The target was the flagellar export protein FliJ from Cryobacterium, or possibly one domain of it: MDPRLERLVAERASLAAESERLAALLAAERSGRALRAISLAYGTGCKDDFERERQCRADEEQMKQVRSLTRALDRQYHHLTTSARAARESG

The starting binder was an antibody Fv: VH: EVQLVESGGGLVQPGGSLRLSCAASGFDIELYAIHWVRKAPGKGLEWVARILAANGSTRYADSVKGRFTISADTSKNTAYLQMNSLRAEDTAVYYCSRQHRPISSGLGYWGQGTLVTVSS VL: DIQMTQSPSSLSASVGDRVTITCRASQDIGSYLAWYQEKPGKAPKLLIYSADTLQSGVPSRFSGSRSGTDFTLTISSLQPEDFATYYCQQYNYNVWTFGQGTKVEIK

The two are predicted to dock like this:
Amino acid sequence: MDPRLERLVAERASLAAESERLAALLAAERSGRALRAISLAYGTGCKDDFERERQCRADEEQMKQVRSLTRALDRQYHHLTTSARAARESG
Amino acid sequence: EVQLVESGGGLVQPGGSLRLSCAASGFDIELYAIHWVRKAPGKGLEWVARILAANGSTRYADSVKGRFTISADTSKNTAYLQMNSLRAEDTAVYYCSRQHRPISSGLGYWGQGTLVTVSS
Amino acid sequence: DIQMTQSPSSLSASVGDRVTITCRASQDIGSYLAWYQEKPGKAPKLLIYSADTLQSGVPSRFSGSRSGTDFTLTISSLQPEDFATYYCQQYNYNVWTFGQGTKVEIK
């Protein structure tokens, strides 16, 4: 396999693993989010409520980054595989 | 092999401007966030800025916000740090760096650094 | 911003000693913490990320751990090449911050 394609496959696997890790973290962090939102809105939230919501938003930002990188990597992979197909006689 | 090479450092007067370059090889800068980190004489490391070229997202430390601009030219595989309104406290060795993994990791690859001296 | 406070600021130790450096975050950062080694005239080197994940090529005598907002870098048996300054760094997205550094000197 083309060394560039090998790197992209490995990086894609790393992004997929990170996406799974973030999804699990977000599932836990989002538990009770509606109750936290009510507490924060009525000024009855504790320090822990603020810290949990901040961490949830930080992890959501990380997931947005993972999605953007995955799209960019998939575009590069498609470019390389399309170029490789054009260079081969079988199609 | 992953390489990052900084250039553009030098002596500049307070209030001046300077543009640093970070030429990358061995990877596509669209696929990894690029960071600038500086080390002032007698001080520790300070994170300065980050760009994710894939979506154009940038972030800055408060100490440089409004004065520095990070950018990338993916066709040249190069990131830049435009530094305006320079102050004496901006004197440092500036490193460009890439995250070890595409996301959620520390800075695994570093350039050699380029010295910026801001002095009257 | 999230402040990272390292202790001690410096220490002296002998080859073979167990060395422990601590870092405290001012807010919960999860496990988004890295440790770096810096030697004079050289760029920093990533040792550990995600609080306890050893970077490829880093000797197994280095380890990291987390307890809440307290993080520890341990060198189990100090070697002569471990004379350096060590930094923790939080990367809980948005704005990254380094600790002030810990200088490790060999007696």
């Amino acid at each position: 396999m083309d060394p560039r394609l090998e790197r992209l496959v490995a990086e894609r696997a790393s992004l997929a693993a990170e996406s799974e890790r973030l999804a699990a973290l977000l599932a836990a962090e989002r538990s009770g989010r509606a109750l936290r939102a009510i507490s924060l809105a009525y000024g009855t939230g504790c320090k822990d409520d603020f810290e949990r919501e901040r961490q949830c938003r930080a992890d959501e930002e990380q997931m947005k980054q993972v999605r953007s990188l995955t799209r960019a990597l998939d575009r590069q992979y498609h470019h390389l595989t399309t170029s490789a197909r054009a260079a081969r006689e079988s199609g | 092999e992953v390489q990052l090479v900084e250039s553009g450092g030098g002596l500049v007067q307070p209030g001046g401007s300077l543009r640093l370059s970070c030429a990358a090889s061995g990877f596509d800068i669209e696929l990894y966030a690029i960071h600038w980190v500086r080390k002032a004489p007698g001080k520790g490391l300070e994170w300065v800025a980050r760009i994710l070229a894939a979506n154009g997202s940038t972030r800055y430390a408060d100490s440089v916000k409004g004065r520095f601009t990070i950018s990338a030219d993916t066709s040249k595989n190069t990131a830049y740090l435009q530094m305006n309104s320079l102050r004496a406290e901006d004197t440092a060795v500036y490193y460009c760096s890439r995250q070890h993994r595409p996301i959620s990791s520390g800075l695994g690859y570093w350039g050699q650094g380029t010295l910026v001296t801001v002095s009257s | 911003d999230i402040q990272m406070t390292q202790s001690p600021s410096s220490l002296s130790a002998s080859v073979g000693d167990r060395v422990t450096i601590t870092c405290r975050a001012s807010q919960d950062i999860g496990s988004y913490l890295a440790w770096y080694q810096e030697k004079p005239g050289k760029a920093p080197k990533l040792l550990i990320y995600s609080a306890d994940t050893l970077q490829s090529g880093v000797p197994s005598r280095f380890s990291g751990s987390r307890s809440g907002t307290d993080f520890t870098l341990t060198i189990s048996s100090l070697q002569p090449e471990d004379f350096a300054t060590y930094y923790c760094q939080q990367y809980n997205y948005n704005v990254w911050t380094f600790g002030q550094g810990t200088k490790v000197e060999i007696k």

The site was largely helical, spanning residues from L8 to E29 and from E51 to Q76, together with the loop G43 to G45. Target residues carry no prefix here, whereas H: and L: mark the binder's heavy and light chains, each numbered sequentially. Every structure and binding outcome below was computed, not measured. Each variant was built on and compared with the reference, the best design up to that point. The first reference was the starting Fv, which could not be placed on the target with confidence.

For the H:E30D + H:L31I variant, the interface was predicted to bind worse. These replacements shortened an acidic side chain in CDR-H1 and moved the branch point of its hydrophobic neighbour. Neither design had a reliable pose, so no contact could explain the decline.

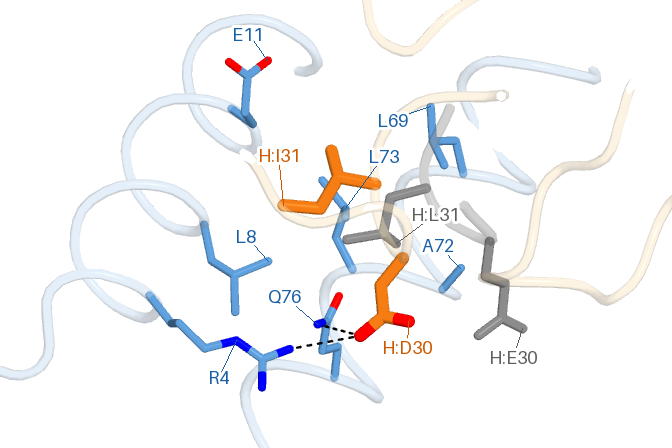
H:E30D + H:L31I near target E11, A72, L73 and Q76, with old side chains in gray, new ones in orange and target residues in blue, as in all close-ups. In every panel, a dashed line is a polar contact in that particular model; a bond that most other predictions lack is treated as absent in the text.

H:N55S + H:I103K + L:Q27M was modelled as an affinity-reducing combination. It shortened a polar residue in CDR-H2, put a charge at a hydrophobic position in CDR-H3 and removed an amide from CDR-L1. The pose remained uncertain, and the three effects could not be separated.

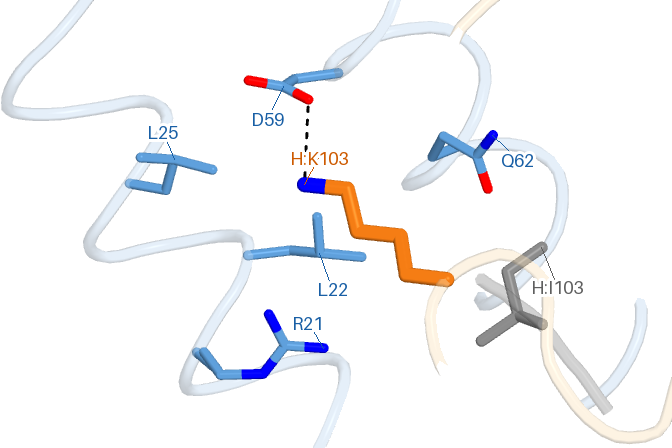
H:I103K with target R21, L25, D59 and Q62, the old binder laid onto the new pose.

Against the reference, L:Y32F was predicted to leave a poorer binder. Only a hydroxyl in CDR-L1 was removed, but without a dependable complex its role could not be identified.

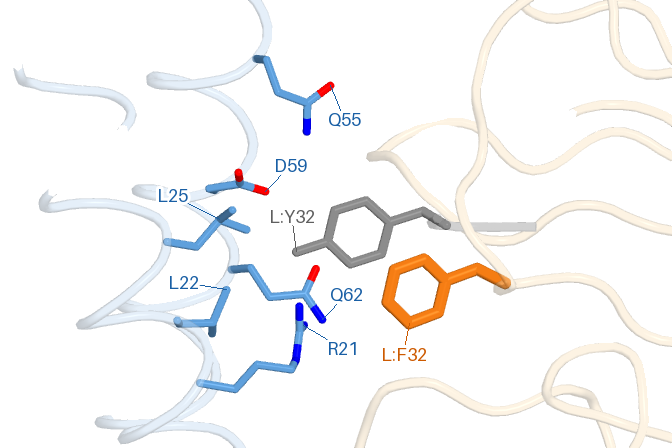
L:Y32F with target R21, L25, D59 and Q62.

The computed outcome for H:L31I + H:R101S was a loss of affinity. The leucine isomer in CDR-H1 was now paired with removal of a positive charge from CDR-H3, and again no settled pose emerged. The starting Fv remained the reference.

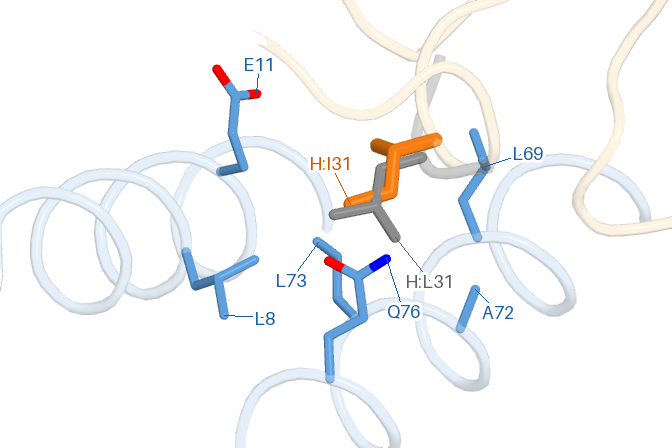
H:L31I with target L69, A72, L73 and Q76.

Swapped into the reference, H:P102L boosted predicted binding. The complex could now be placed, with the new CDR-H3 leucine lying against E11, L15 and L69. Proline restricts the backbone and has little reach, so leucine may have both freed the loop and supplied a side chain long enough to meet the helices. It was carried forward.

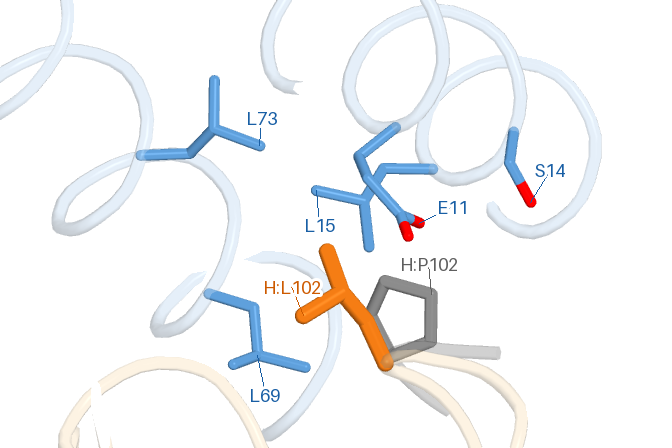
H:P102L with target E11, L15 and L69.

The L:N92R replacement greatly enhanced predicted affinity. Asparagine at this CDR-L3 position had only grazed Q55, whereas the longer, positively charged arginine formed a salt bridge with D59. In the heavy chain, H:L31 came to rest on Q76 and H:R50 gained a hydrogen bond to Q65, suggesting that the charge pair helped to seat the whole Fv. This variant became the reference.

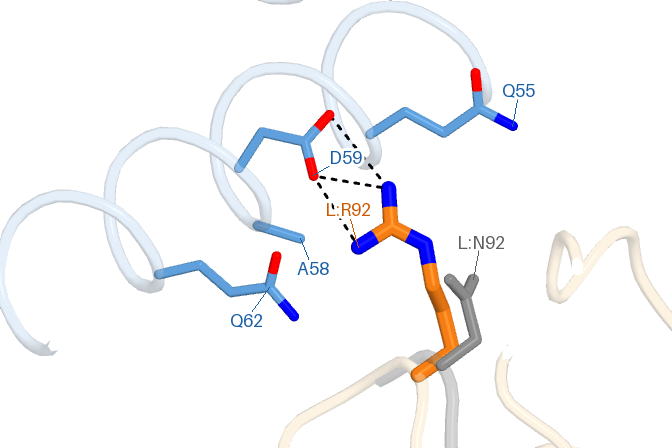
L:N92R with target Q55, D59 and Q62.

For H:L102Q + L:D28N, the modelled interface bound better, and both replacements were kept. Glutamine preserved leucine's packing on E11 and L15, so H:102 did not need a purely hydrophobic residue. In CDR-L1, aspartate had hydrogen-bonded to Q55, while asparagine bonded to and packed against E51, plausibly because a neutral amide can approach an acid without repulsion. H:E30 also gained contact with A72, and H:A54 with S68 and L69. Neither replacement could be credited alone.

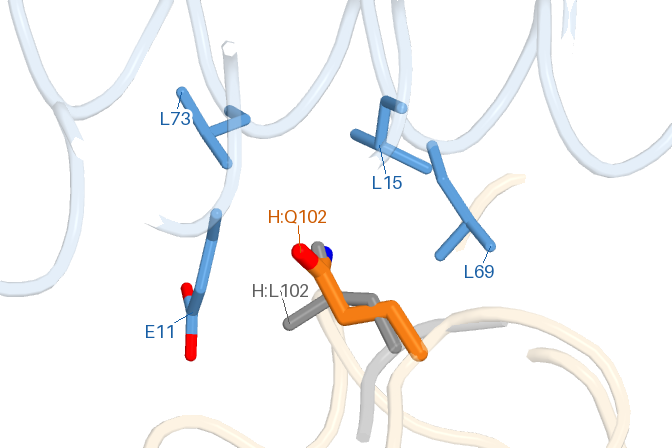
H:L102Q with target E11, L15 and L69.

In the computed complex, L:R92H was a strongly affinity-reducing change. The D59 salt bridge gave way to a glancing contact with Q55, presumably because histidine is shorter and mostly uncharged. H:Q102 also lost its packing on L15, and L:N28 its hydrogen bond to E51, so the disturbance reached both chains.

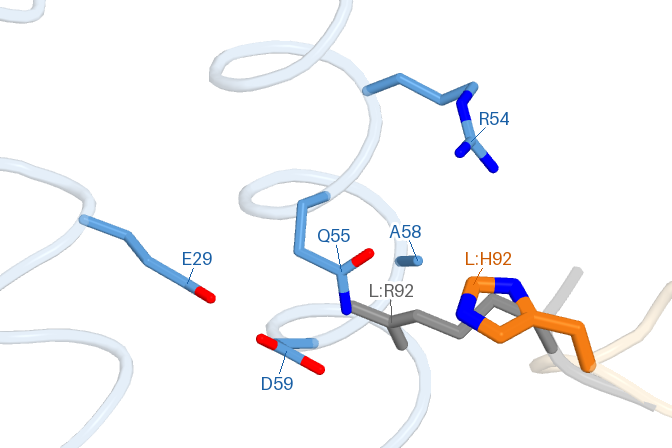
L:R92H with target Q55, A58 and D59.

H:R50F was expected to make the reference a poorer binder. This CDR-H2 arginine now made only marginal contact with Q65, as did the phenylalanine. The differences lay elsewhere: H:R59 lost its salt bridge with E61 and L:N28 its bond to E51, although L:Y93 gained packing on Q55. The cost may therefore have been indirect, and the local contact did not explain it.

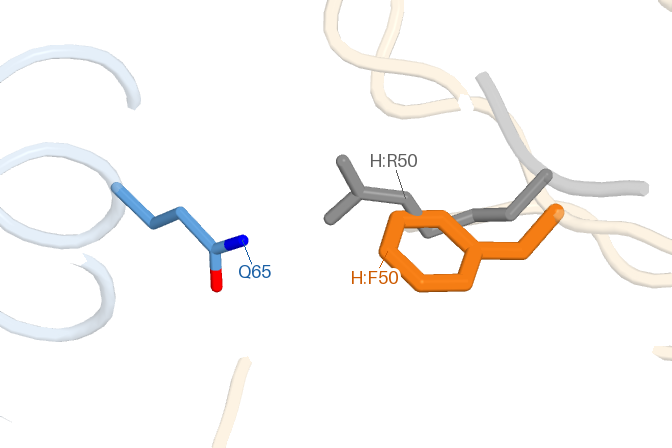
H:R50F with target Q65.

For H:Y32F + H:L52V + L:N94S, the prediction was essentially no change in affinity. In CDR-H1, tyrosine's hydrogen bond and packing with E11 were exchanged for a faint contact with L69. Valine in CDR-H2 kept leucine's contact with Q65 but not with L69, and serine in CDR-L3 brushed only E61 where asparagine had also brushed Q65. A new salt bridge from H:R50 to E61 may have offset these losses. The reference was retained.

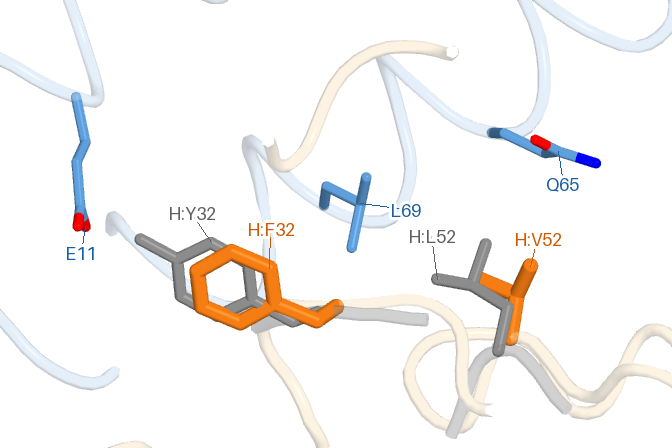
H:L52V and H:Y32F with target E11, Q65 and L69.

Introduced into the reference, H:L52R + H:Q102E + L:N94L severely impaired predicted binding, and the complex could no longer be placed reliably. H:L52 had lain against Q65 and L69, H:Q102 against E11 and L15, and L:N94 loosely near E61 and Q65. An acid beside E11 or a charge against L69 could each have been unfavourable, but neither was tested alone.

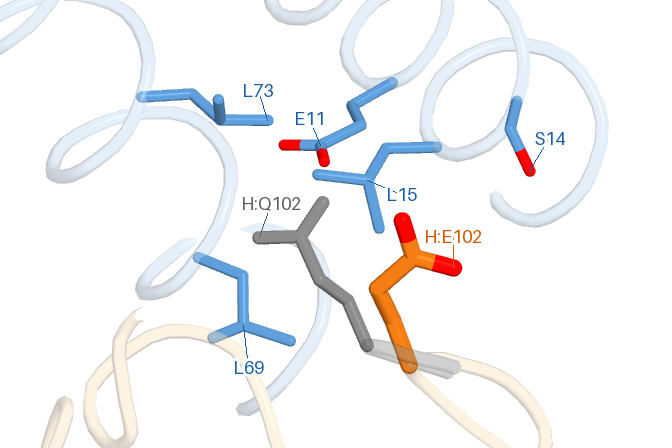
H:Q102E with target E11, L15 and L69.

The L:R92N replacement sharply reduced computed affinity. The restored asparagine hydrogen-bonded to Q55, but the D59 salt bridge was gone, along with the contacts of H:A54 with L69, H:Q102 with L15 and L:N28 with E51. Together with the histidine result, this suggested that the position needed both reach and positive charge.

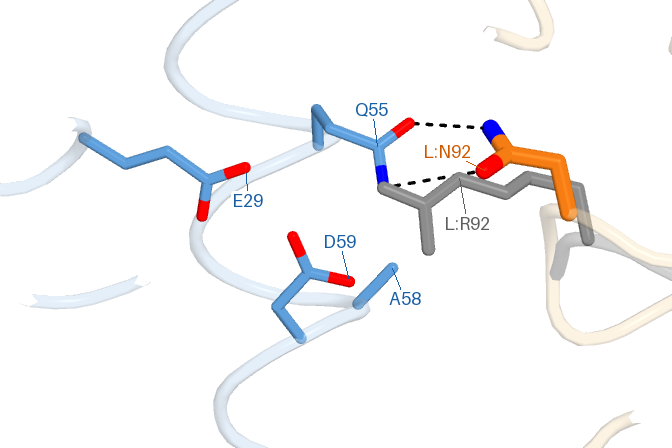
L:R92N with target Q55, A58 and D59.

With H:R59W + L:G30R + L:Y32E, the interface was predicted to bind better. Glycine in CDR-L1 had made no lasting contact, whereas arginine packed along L25 and T44 and formed salt bridges with E29 and D59, a good match for its aliphatic stem and charged tip. At L:32, tyrosine's hydrogen bond to R21 gave way to one from glutamate to Q62. In CDR-H2, tryptophan traded arginine's E61 salt bridge for packing on Q65. L:Q27 also gained contact with R54, and L:N28 and L:R92 gained backbone-mediated bonds with Q55. All three replacements entered the reference, with their separate contributions unresolved.

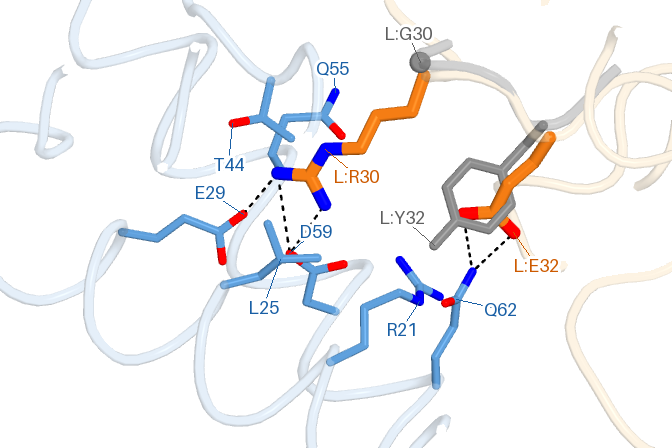
L:G30R and L:Y32E with target R21, L25, E29, T44, D59 and Q62.

H:L52Q + L:Y91S was modelled as roughly affinity-neutral and was not adopted. Glutamine retained leucine's packing on L69 but not on Q65, while serine gave up a CDR-L3 contact with Q62 that had been marginal anyway. H:N55 gained a hydrogen bond to Q65 as H:R50 and L:N94 lost theirs, and L:R30 left L25. The contacts around Q65 appeared able to rearrange at little cost.

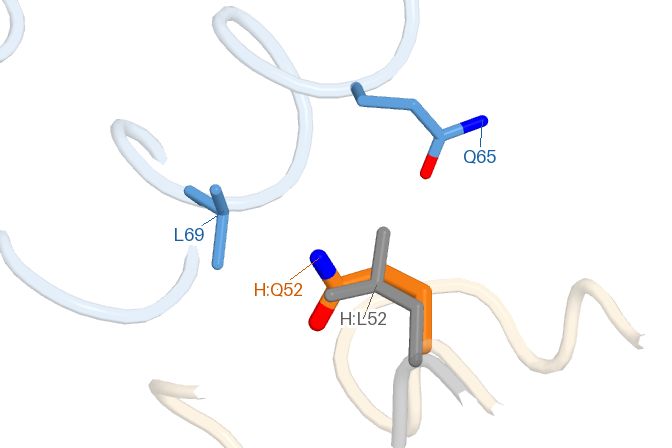
H:L52Q with target Q65 and L69.

Relative to the reference, H:R50K + H:L52F + L:R30G was predicted to give a poorer binder. Lysine failed to keep arginine's hydrogen bond to Q65, phenylalanine preserved the packing on Q65 and L69, and glycine surrendered all the contacts of L:R30. Elsewhere, H:W59 shifted from Q65 to E61, H:Q102 lost L15 but bonded to E11, H:A54 left L69 and L:Y93 met Q55. Removal of the L:R30 salt bridges was a plausible cause, though not an isolated one.

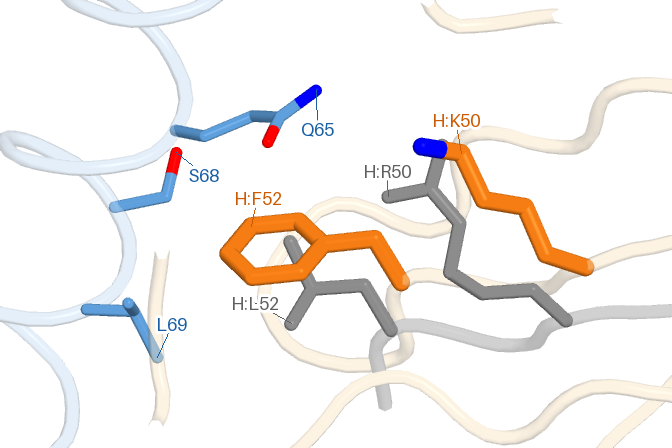
H:L52F and H:R50K with target Q65, S68 and L69.

The calculation for L:E32Q indicated no appreciable change in affinity. The hydrogen bond to Q62 faded to a slight contact, and L:R30 slipped off L25. Neither that bond nor the negative charge therefore seemed essential, and the reference kept its glutamate.

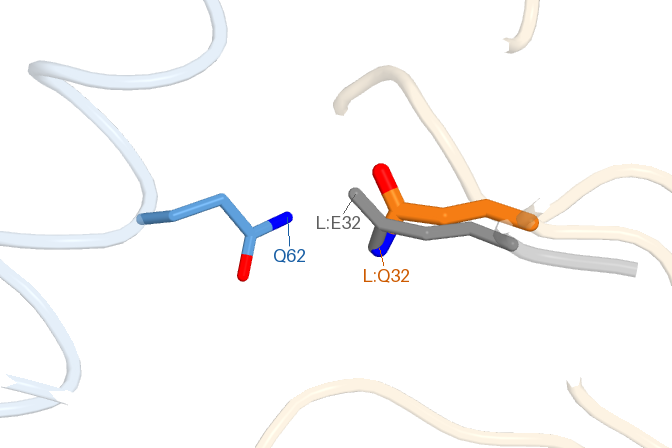
L:E32Q with target Q62.

Placed in the reference, H:A54V + L:R30F + L:Y91W impaired modelled binding. Valine packed on S68 and L69 as alanine had, and tryptophan lost tyrosine's faint contact with Q62. Phenylalanine kept L25 but lost T44 and the salt bridges to E29 and D59. L:R92 picked up E29, L:Y93 bonded to E51 and H:W59 met E61, but H:E30 withdrew from A72 and Q76, and H:L31 from L73. The result was consistent with a preference for charge at L:30, although the loosening of CDR-H1 could also have contributed.

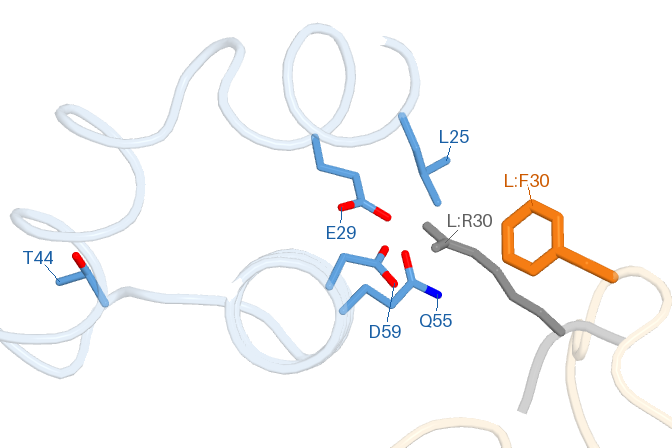
L:R30F with target L25, E29, T44 and D59.

The best design overall thus carried H:R59W + H:P102Q + L:D28N + L:G30R + L:Y32E + L:N92R. It had a confidently modelled interface and was predicted to bind far better than the starting Fv: VH: EVQLVESGGGLVQPGGSLRLSCAASGFDIELYAIHWVRKAPGKGLEWVARILAANGSTWYADSVKGRFTISADTSKNTAYLQMNSLRAEDTAVYYCSRQHRQISSGLGYWGQGTLVTVSS VL: DIQMTQSPSSLSASVGDRVTITCRASQNIRSELAWYQEKPGKAPKLLIYSADTLQSGVPSRFSGSRSGTDFTLTISSLQPEDFATYYCQQYRYNVWTFGQGTKVEIK

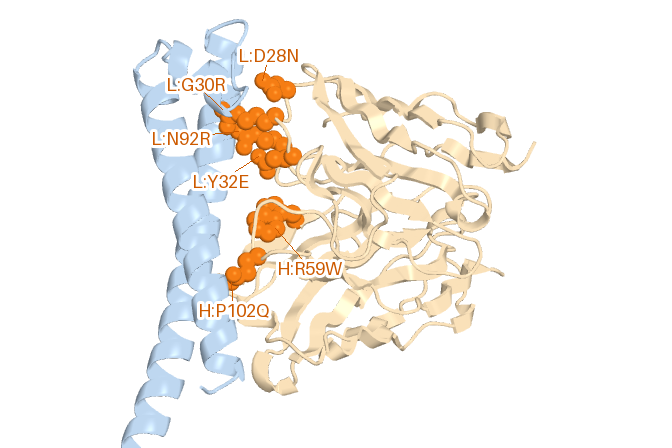
The final complex, with the target in pale blue, the binder in pale orange and side chains that differ from the start as orange spheres.

Above all, the predictions favoured a long, positively charged side chain at L:92, paired with D59. They also favoured arginine at L:30, reaching E29 and D59 across L25 and T44, and a neutral amide at L:28 beside E51, although these were only tested in combinations. In the heavy chain they favoured an uncharged leucine or glutamine at H:102 against E11 and L15, and arginine over phenylalanine at H:50 near Q65. The modelled interface was completed by H:E30 and H:L31 around A72 to Q76, H:I103 against E18, Q65 and V66, and uncharged packing from H:52, H:54 and H:59 along Q65 to L69. L:32 accepted either glutamate or glutamine, and H:52 tolerated valine or glutamine in combination with other changes. The predictions argued against shorter, neutral residues at L:92 and proline at H:102 and, less certainly, against removing the charge from L:30 or introducing one at H:52 or H:102.